Q: The target is a bacterial DUF4242 domain-containing protein: MPKYLIARTVPPLTEEETAAAGKRSIAVCEEMGIKWIKSYYSAKDGKFYCEYEAPSVEAIYEHGRRAQLPVDSVSLISGEFDPSMFK

The starting binder is a nanobody, numbered sequentially: QVQLVESGGGLVQAGGSLRLSCAASGSIYRRLMAGWYRQAPGKQRELVAVITSVGTTHYADSVEGRSTISSDNAKNTVYLQLSSLKPEDTAVYYCNANFFFPRSFFSARDYWGQGTQVTVSS

How does it sit?

A: CDR2 meets target Tyr61, Val71 and Asp72, while binder His58 hydrogen-bonds to target Glu58. CDR3 reaches target Pro11 and forms a salt bridge from Asp110 to target Arg65. All structures and binding outcomes here are computed, not measured.

Q: Hypothetically, would p.Tyr59Arg with p.Ser107Ile make binding worse or better?

A: Neither, by prediction. CDR3's Ile107 rests against target Gln68, which serine only grazed, while CDR2's position 59 still just brushes target Glu58. The starting design remains the current lead.

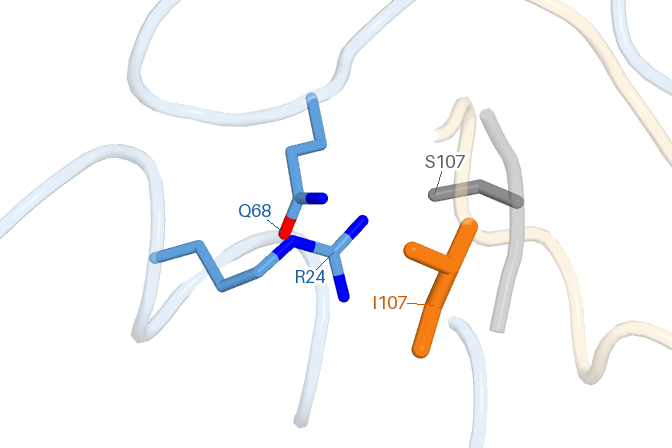
Substitution p.Ser107Ile near target Arg24 and Gln68, with the old side chain gray, the new orange and target residues blue. Here and below, any dashes link polar atoms that lie close in one sampled model; the text goes by what most predictions agree on, which may be fewer bonds.

Q: Can the p.Phe100Met mutant out-bind the current lead?

A: It can, in the model, and replaces it. Both CDR3 side chains lie against target Pro11; flexible methionine may fit that ring more comfortably.

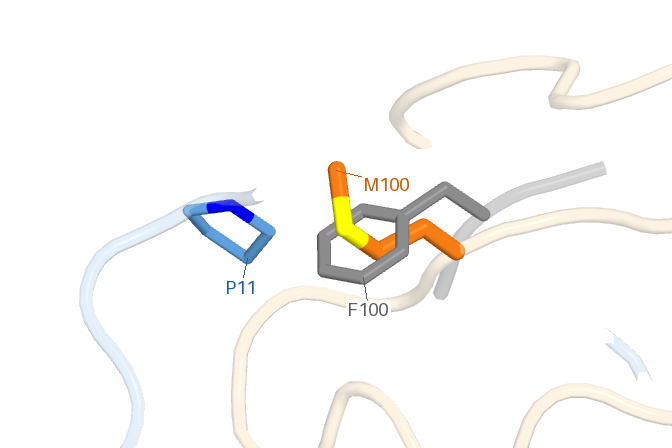
Substitution p.Phe100Met beside target Pro11.

Q: Does p.Asn96Gln with p.Asp110Trp improve or worsen binding?

A: It greatly worsens predicted binding, leaving no reliable pose. Both original CDR3 residues met target Arg65. Tryptophan cannot replace aspartate's salt bridge, a plausible cause, though the substitutions are not separated.

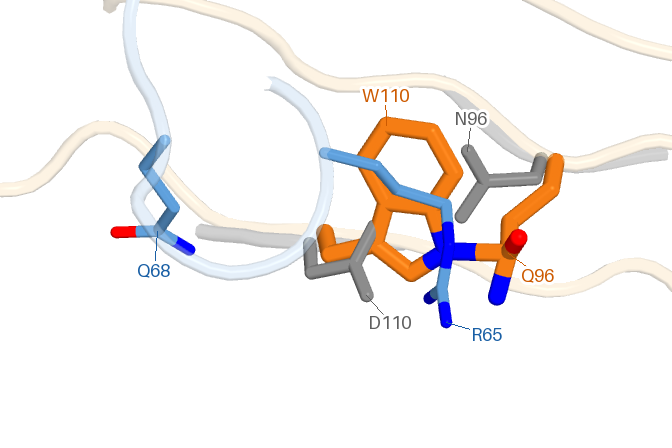
Substitutions p.Asn96Gln and p.Asp110Trp near target Arg65 and Gln68.

Q: Could p.Ser53Arg with p.Arg103Lys give a tighter hold?

A: No, a looser one is predicted. CDR2's Arg53 gains a hydrogen bond to target Thr9 and a salt bridge to target Asp72, but approaches target Lys47, whose like charge may offset them. CDR3's position 103 loses its faint contact with target Glu17.

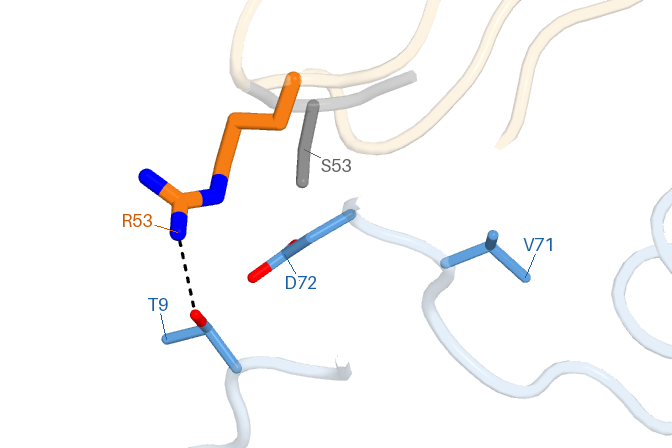
Substitution p.Ser53Arg near target Thr9, Val71 and Asp72.

Q: Would combining p.Met33Leu, p.Phe105Leu and p.Phe106Asp make binding worse or better?

A: Better, by prediction, and all three carry forward. CDR1's Leu33 adds target Tyr61 and Val71 to its contacts. In CDR3, Leu105 keeps target Leu13 and Pro70 but leaves Pro11, Asp106 turns packing against target Arg24 into a salt bridge, and Ser104 gains a hydrogen bond to target Glu17. The credit cannot be divided.

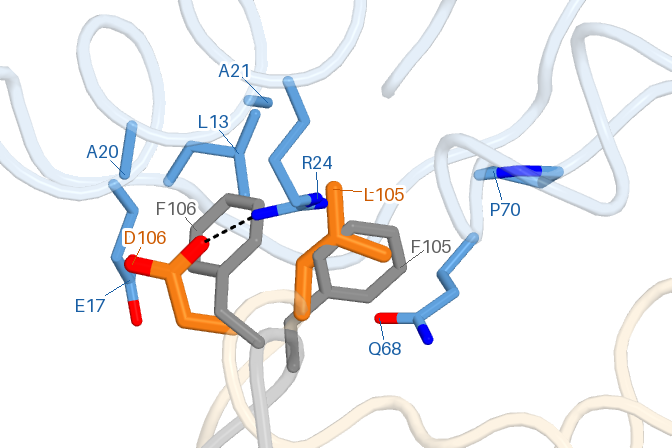
Substitutions p.Phe105Leu and p.Phe106Asp near target Leu13, Glu17, Arg24 and Pro70.

Q: Can a mutant with p.Asn98His, p.Ser104Arg and p.Asp106Asn beat the current lead?

A: No, it falls far short in the model, with no dependable placement. These CDR3 positions had touched target Gln68, hydrogen-bonded to Glu17 and paired with Arg24, respectively. Added bulk and lost negative charge may both matter.

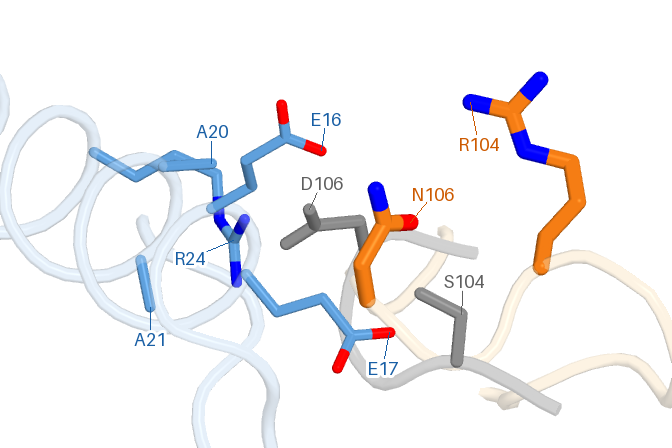
Substitutions p.Ser104Arg and p.Asp106Asn, overlaid on the earlier pose near target Glu17 and Arg24.

Q: Does p.Leu32Gly with p.Asp106Leu improve or worsen binding?

A: It worsens predicted binding. Glycine gives up CDR1's contact with target Pro70. Leu106 lies against target Glu16 and Glu17 without the Arg24 salt bridge, and binder Ser104 loses its hydrogen bond. New bonds elsewhere apparently fail to compensate.

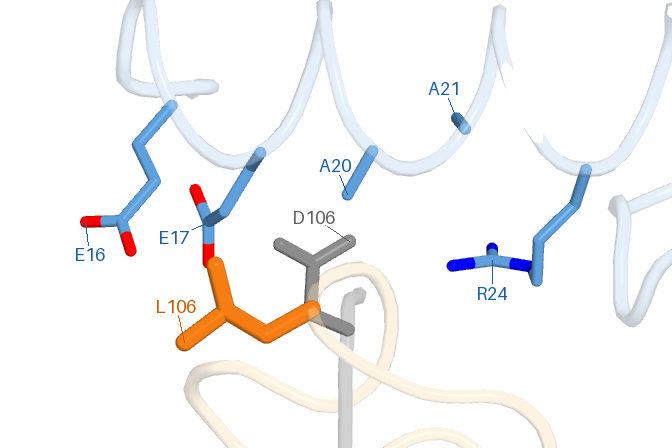
Substitution p.Asp106Leu near target Glu16, Glu17 and Arg24.

Q: Could p.Thr56Leu with p.His58Arg tighten the hold?

A: No, the modelled hold is far looser and the pose uncertain. In CDR2, Thr56 hydrogen-bonded to target Asp72's backbone, which leucine's side chain cannot do. His58 fitted against target Val57, Glu58 and Tyr61, where arginine may be too long.

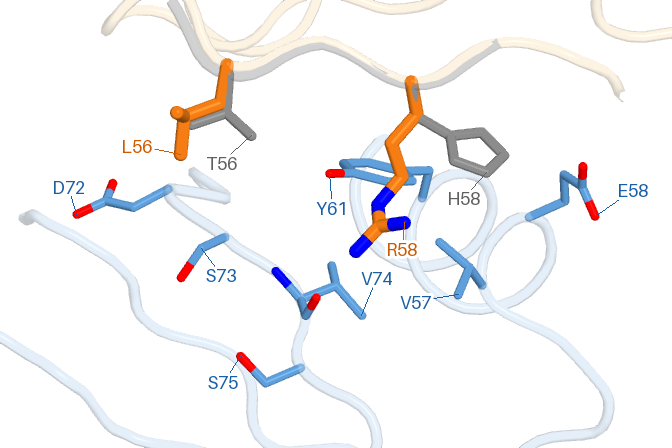
Substitutions p.Thr56Leu and p.His58Arg, overlaid on the earlier pose near target Glu58, Tyr61 and Asp72.

Q: Would p.His58Tyr, p.Asn98Trp and p.Asp106Arg together make binding worse or better?

A: Much worse, by prediction, with no trustworthy pose. Larger rings replace binder residues that met target Glu58 and Gln68, and a positive charge replaces target Arg24's partner. Crowding or repulsion could be responsible.

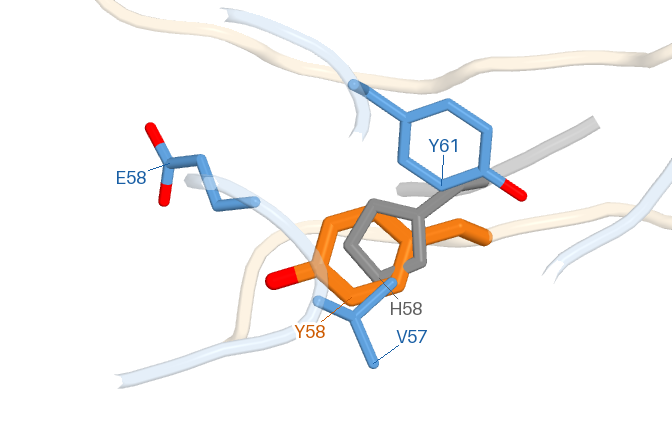
Substitution p.His58Tyr near target Val57, Glu58 and Tyr61.

Q: Can the p.Ala108Ile mutant out-bind the current lead?

A: No, the prediction is a tie, so it is set aside. Alanine grazed target Gln68; CDR3's Ile108 forms a backbone hydrogen bond to it and nestles against it and Pro70. However, binder Leu32 and Asn98 lose contact with those residues, suggesting an even trade.

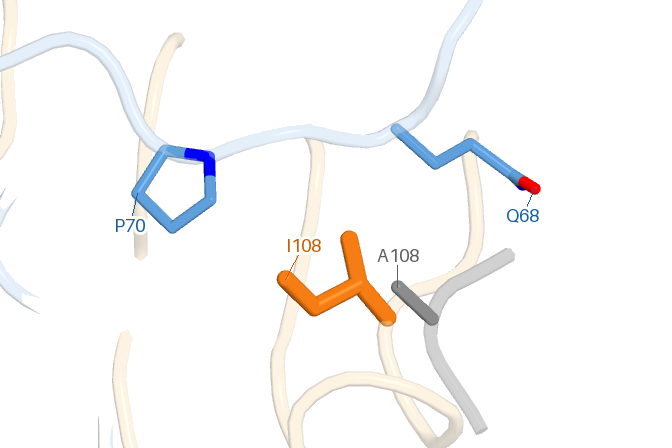
Substitution p.Ala108Ile beside target Gln68 and Pro70.

Q: Does p.Leu33Met with p.Asp106Leu improve or worsen binding?

A: Neither; it looks neutral in the model, and the current lead stays. Met33 loses target Val71, and Leu106 trades the Arg24 salt bridge for contact with target Ala20. That bridge therefore seems dispensable here.

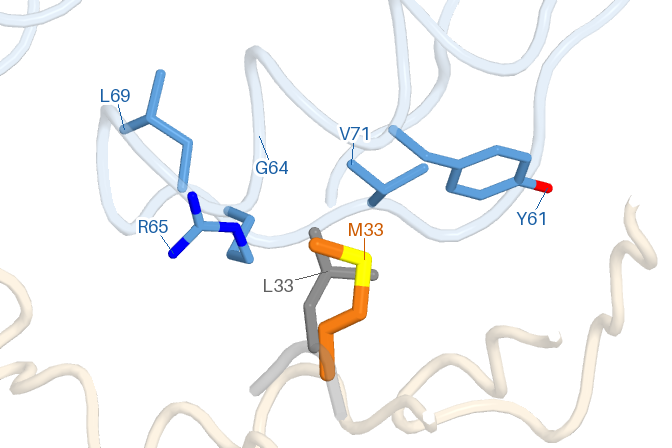
Substitution p.Leu33Met near target Tyr61, Gly64, Arg65 and Val71.

Q: Could p.Ala108Gly give a tighter hold?

A: No, a looser hold is expected. Glycine gains a backbone hydrogen bond to target Gln68, but binder Leu105 leaves target Leu13 and Asp106 loses its salt bridge. Extra flexibility may unsettle CDR3.

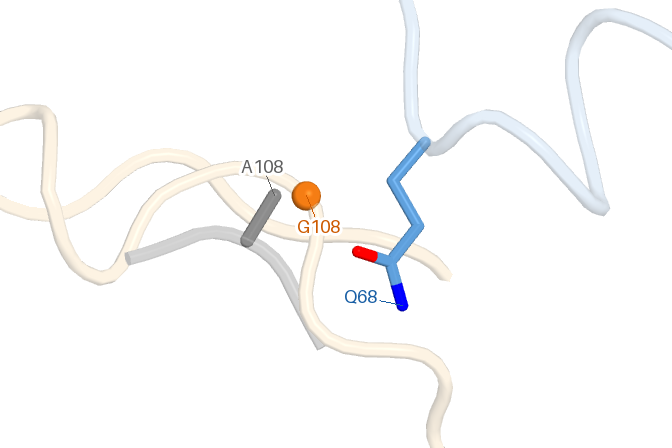
Substitution p.Ala108Gly beside target Gln68.

Q: Would p.Leu32Thr with p.Pro102Ser make binding worse or better?

A: Better, by prediction, making this the current lead. Thr32 touches target Pro70 as leucine did, CDR3's position 102 has no lasting contact either way, and binder Tyr37 leaves target Arg65. The contacts do not explain the gain.

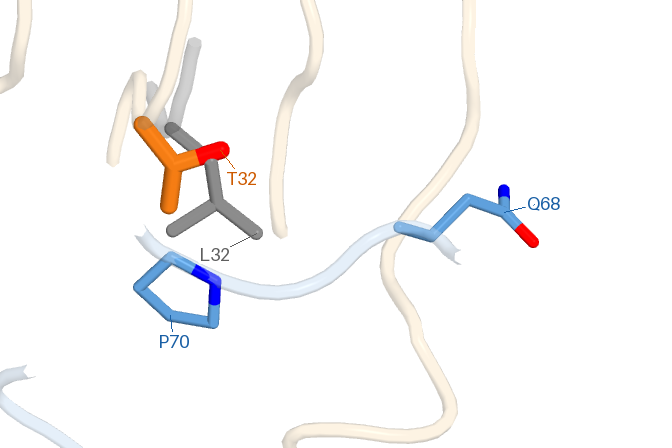
Substitution p.Leu32Thr near target Gln68 and Pro70.

Q: Can a mutant with p.Thr52Lys and p.Asp106Leu beat the current lead?

A: No, its computed binding falls far short. CDR2's Lys52 hydrogen-bonds to target Tyr61 but abandons Asp72, while binder Leu33 and His58 lose packing on target Tyr61 and Glu58. Leu106 again lacks the salt bridge, but it appeared in a neutral mutant, so lysine is the likelier cause.

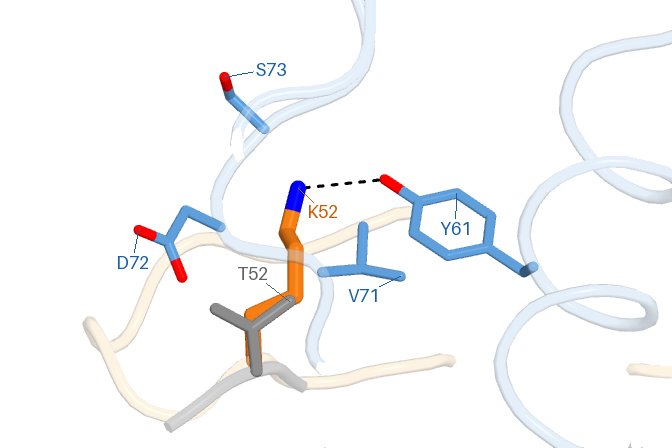
Substitution p.Thr52Lys near target Tyr61, Val71 and Asp72.

Q: Does p.Thr52Met with p.Asp110Arg improve or worsen binding?

A: It sharply worsens predicted binding, and no convincing pose emerges. Methionine may crowd compact Thr52's site against target Val71 and Asp72, while arginine puts a like charge where aspartate paired with target Arg65.

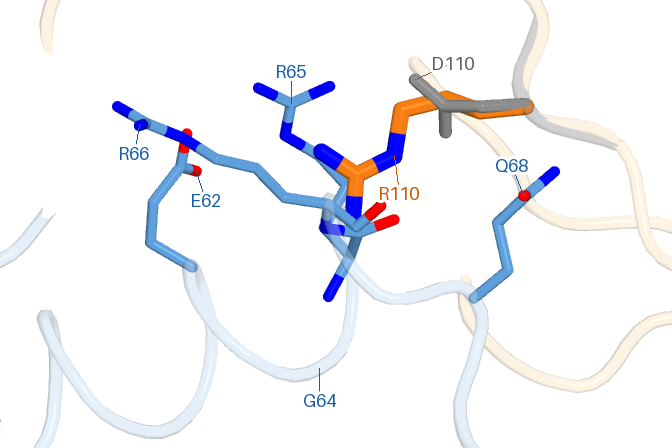
Substitution p.Asp110Arg, overlaid on the earlier pose near target Glu62, Arg65 and Arg66.

Q: Could p.Thr56Asn with p.Ala108Ile tighten the hold?

A: Yes, a tighter hold is predicted, and both are kept. Asn56 preserves the hydrogen bond to target Asp72's backbone. Ile108 adds packing on target Gln68 and Pro70, though binder Asn98 leaves Gln68. Isoleucine alone was neutral earlier, so the gain may depend on asparagine or the changed background.

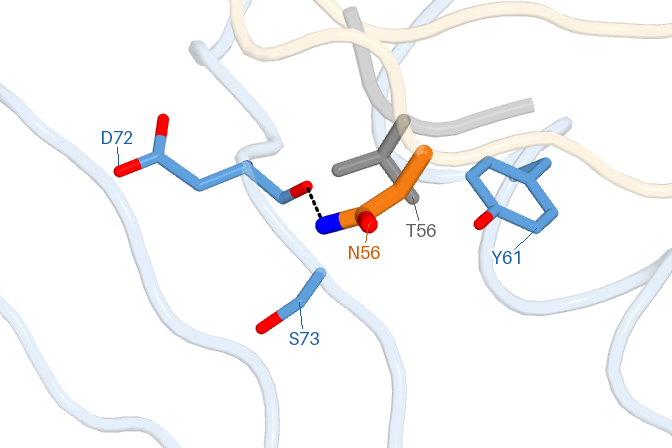
Substitution p.Thr56Asn near target Tyr61, Asp72 and Ser73.

Q: Would p.Ser53Gly with p.Phe101Leu make binding worse or better?

A: Better, by prediction, and both carry forward. Gly53 only skims target Val71, where serine also brushed Asp72, and CDR3's position 101 makes no stable contact before or after. Binder Leu33 exchanges target Gly64 and Val71 for Arg65. These contacts offer no clear explanation.

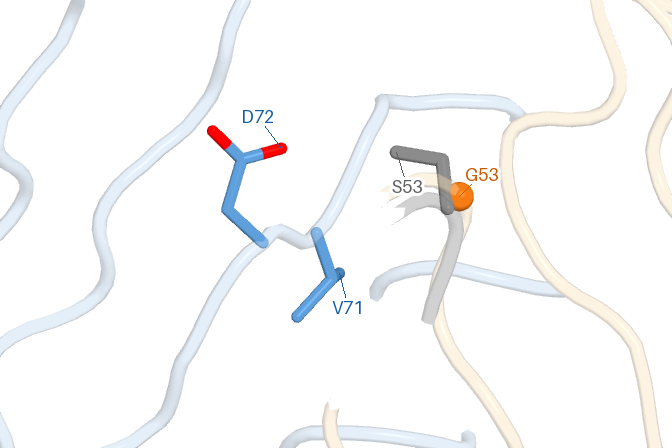
Substitution p.Ser53Gly near target Val71 and Asp72.

Q: Which design is best overall?

A: That last mutant, with a confidently modelled interface and far better predicted binding than the start: QVQLVESGGGLVQAGGSLRLSCAASGSIYRRTLAGWYRQAPGKQRELVAVITGVGNTHYADSVEGRSTISSDNAKNTVYLQLSSLKPEDTAVYYCNANFMLSRSLDSIRDYWGQGTQVTVSS

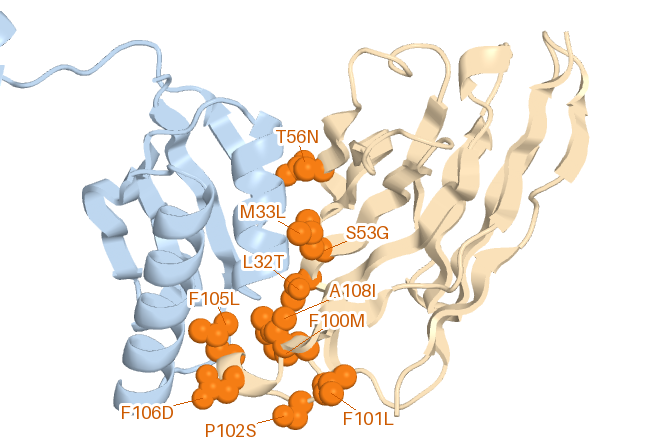
The final complex, with the target pale blue, the binder pale orange and side chains that differ from the start as orange spheres.

Q: What does this target want from a binder?

A: The predictions favor compact, polar CDR2 residues: Thr52 and Asn56 bonding to target Asp72's backbone, and His58 against target Glu58 and Tyr61. They favor binder Asp110 opposite target Arg65, with Asn96 and Trp112 alongside. Nonaromatic hydrophobic side chains suit binder positions 33, 100, 105 and 108, covering target Tyr61, Pro11, Leu13 and Pro70. Binder Ser104 bonds to target Glu17 and Asp106 pairs with target Arg24, although leucine can be tolerated at 106.

They disfavor glycine at binder position 108. Long side chains at 52, larger ones at 58, arginine at 106 and loss of Asp110 also look best avoided, though those warnings all come from combined substitutions.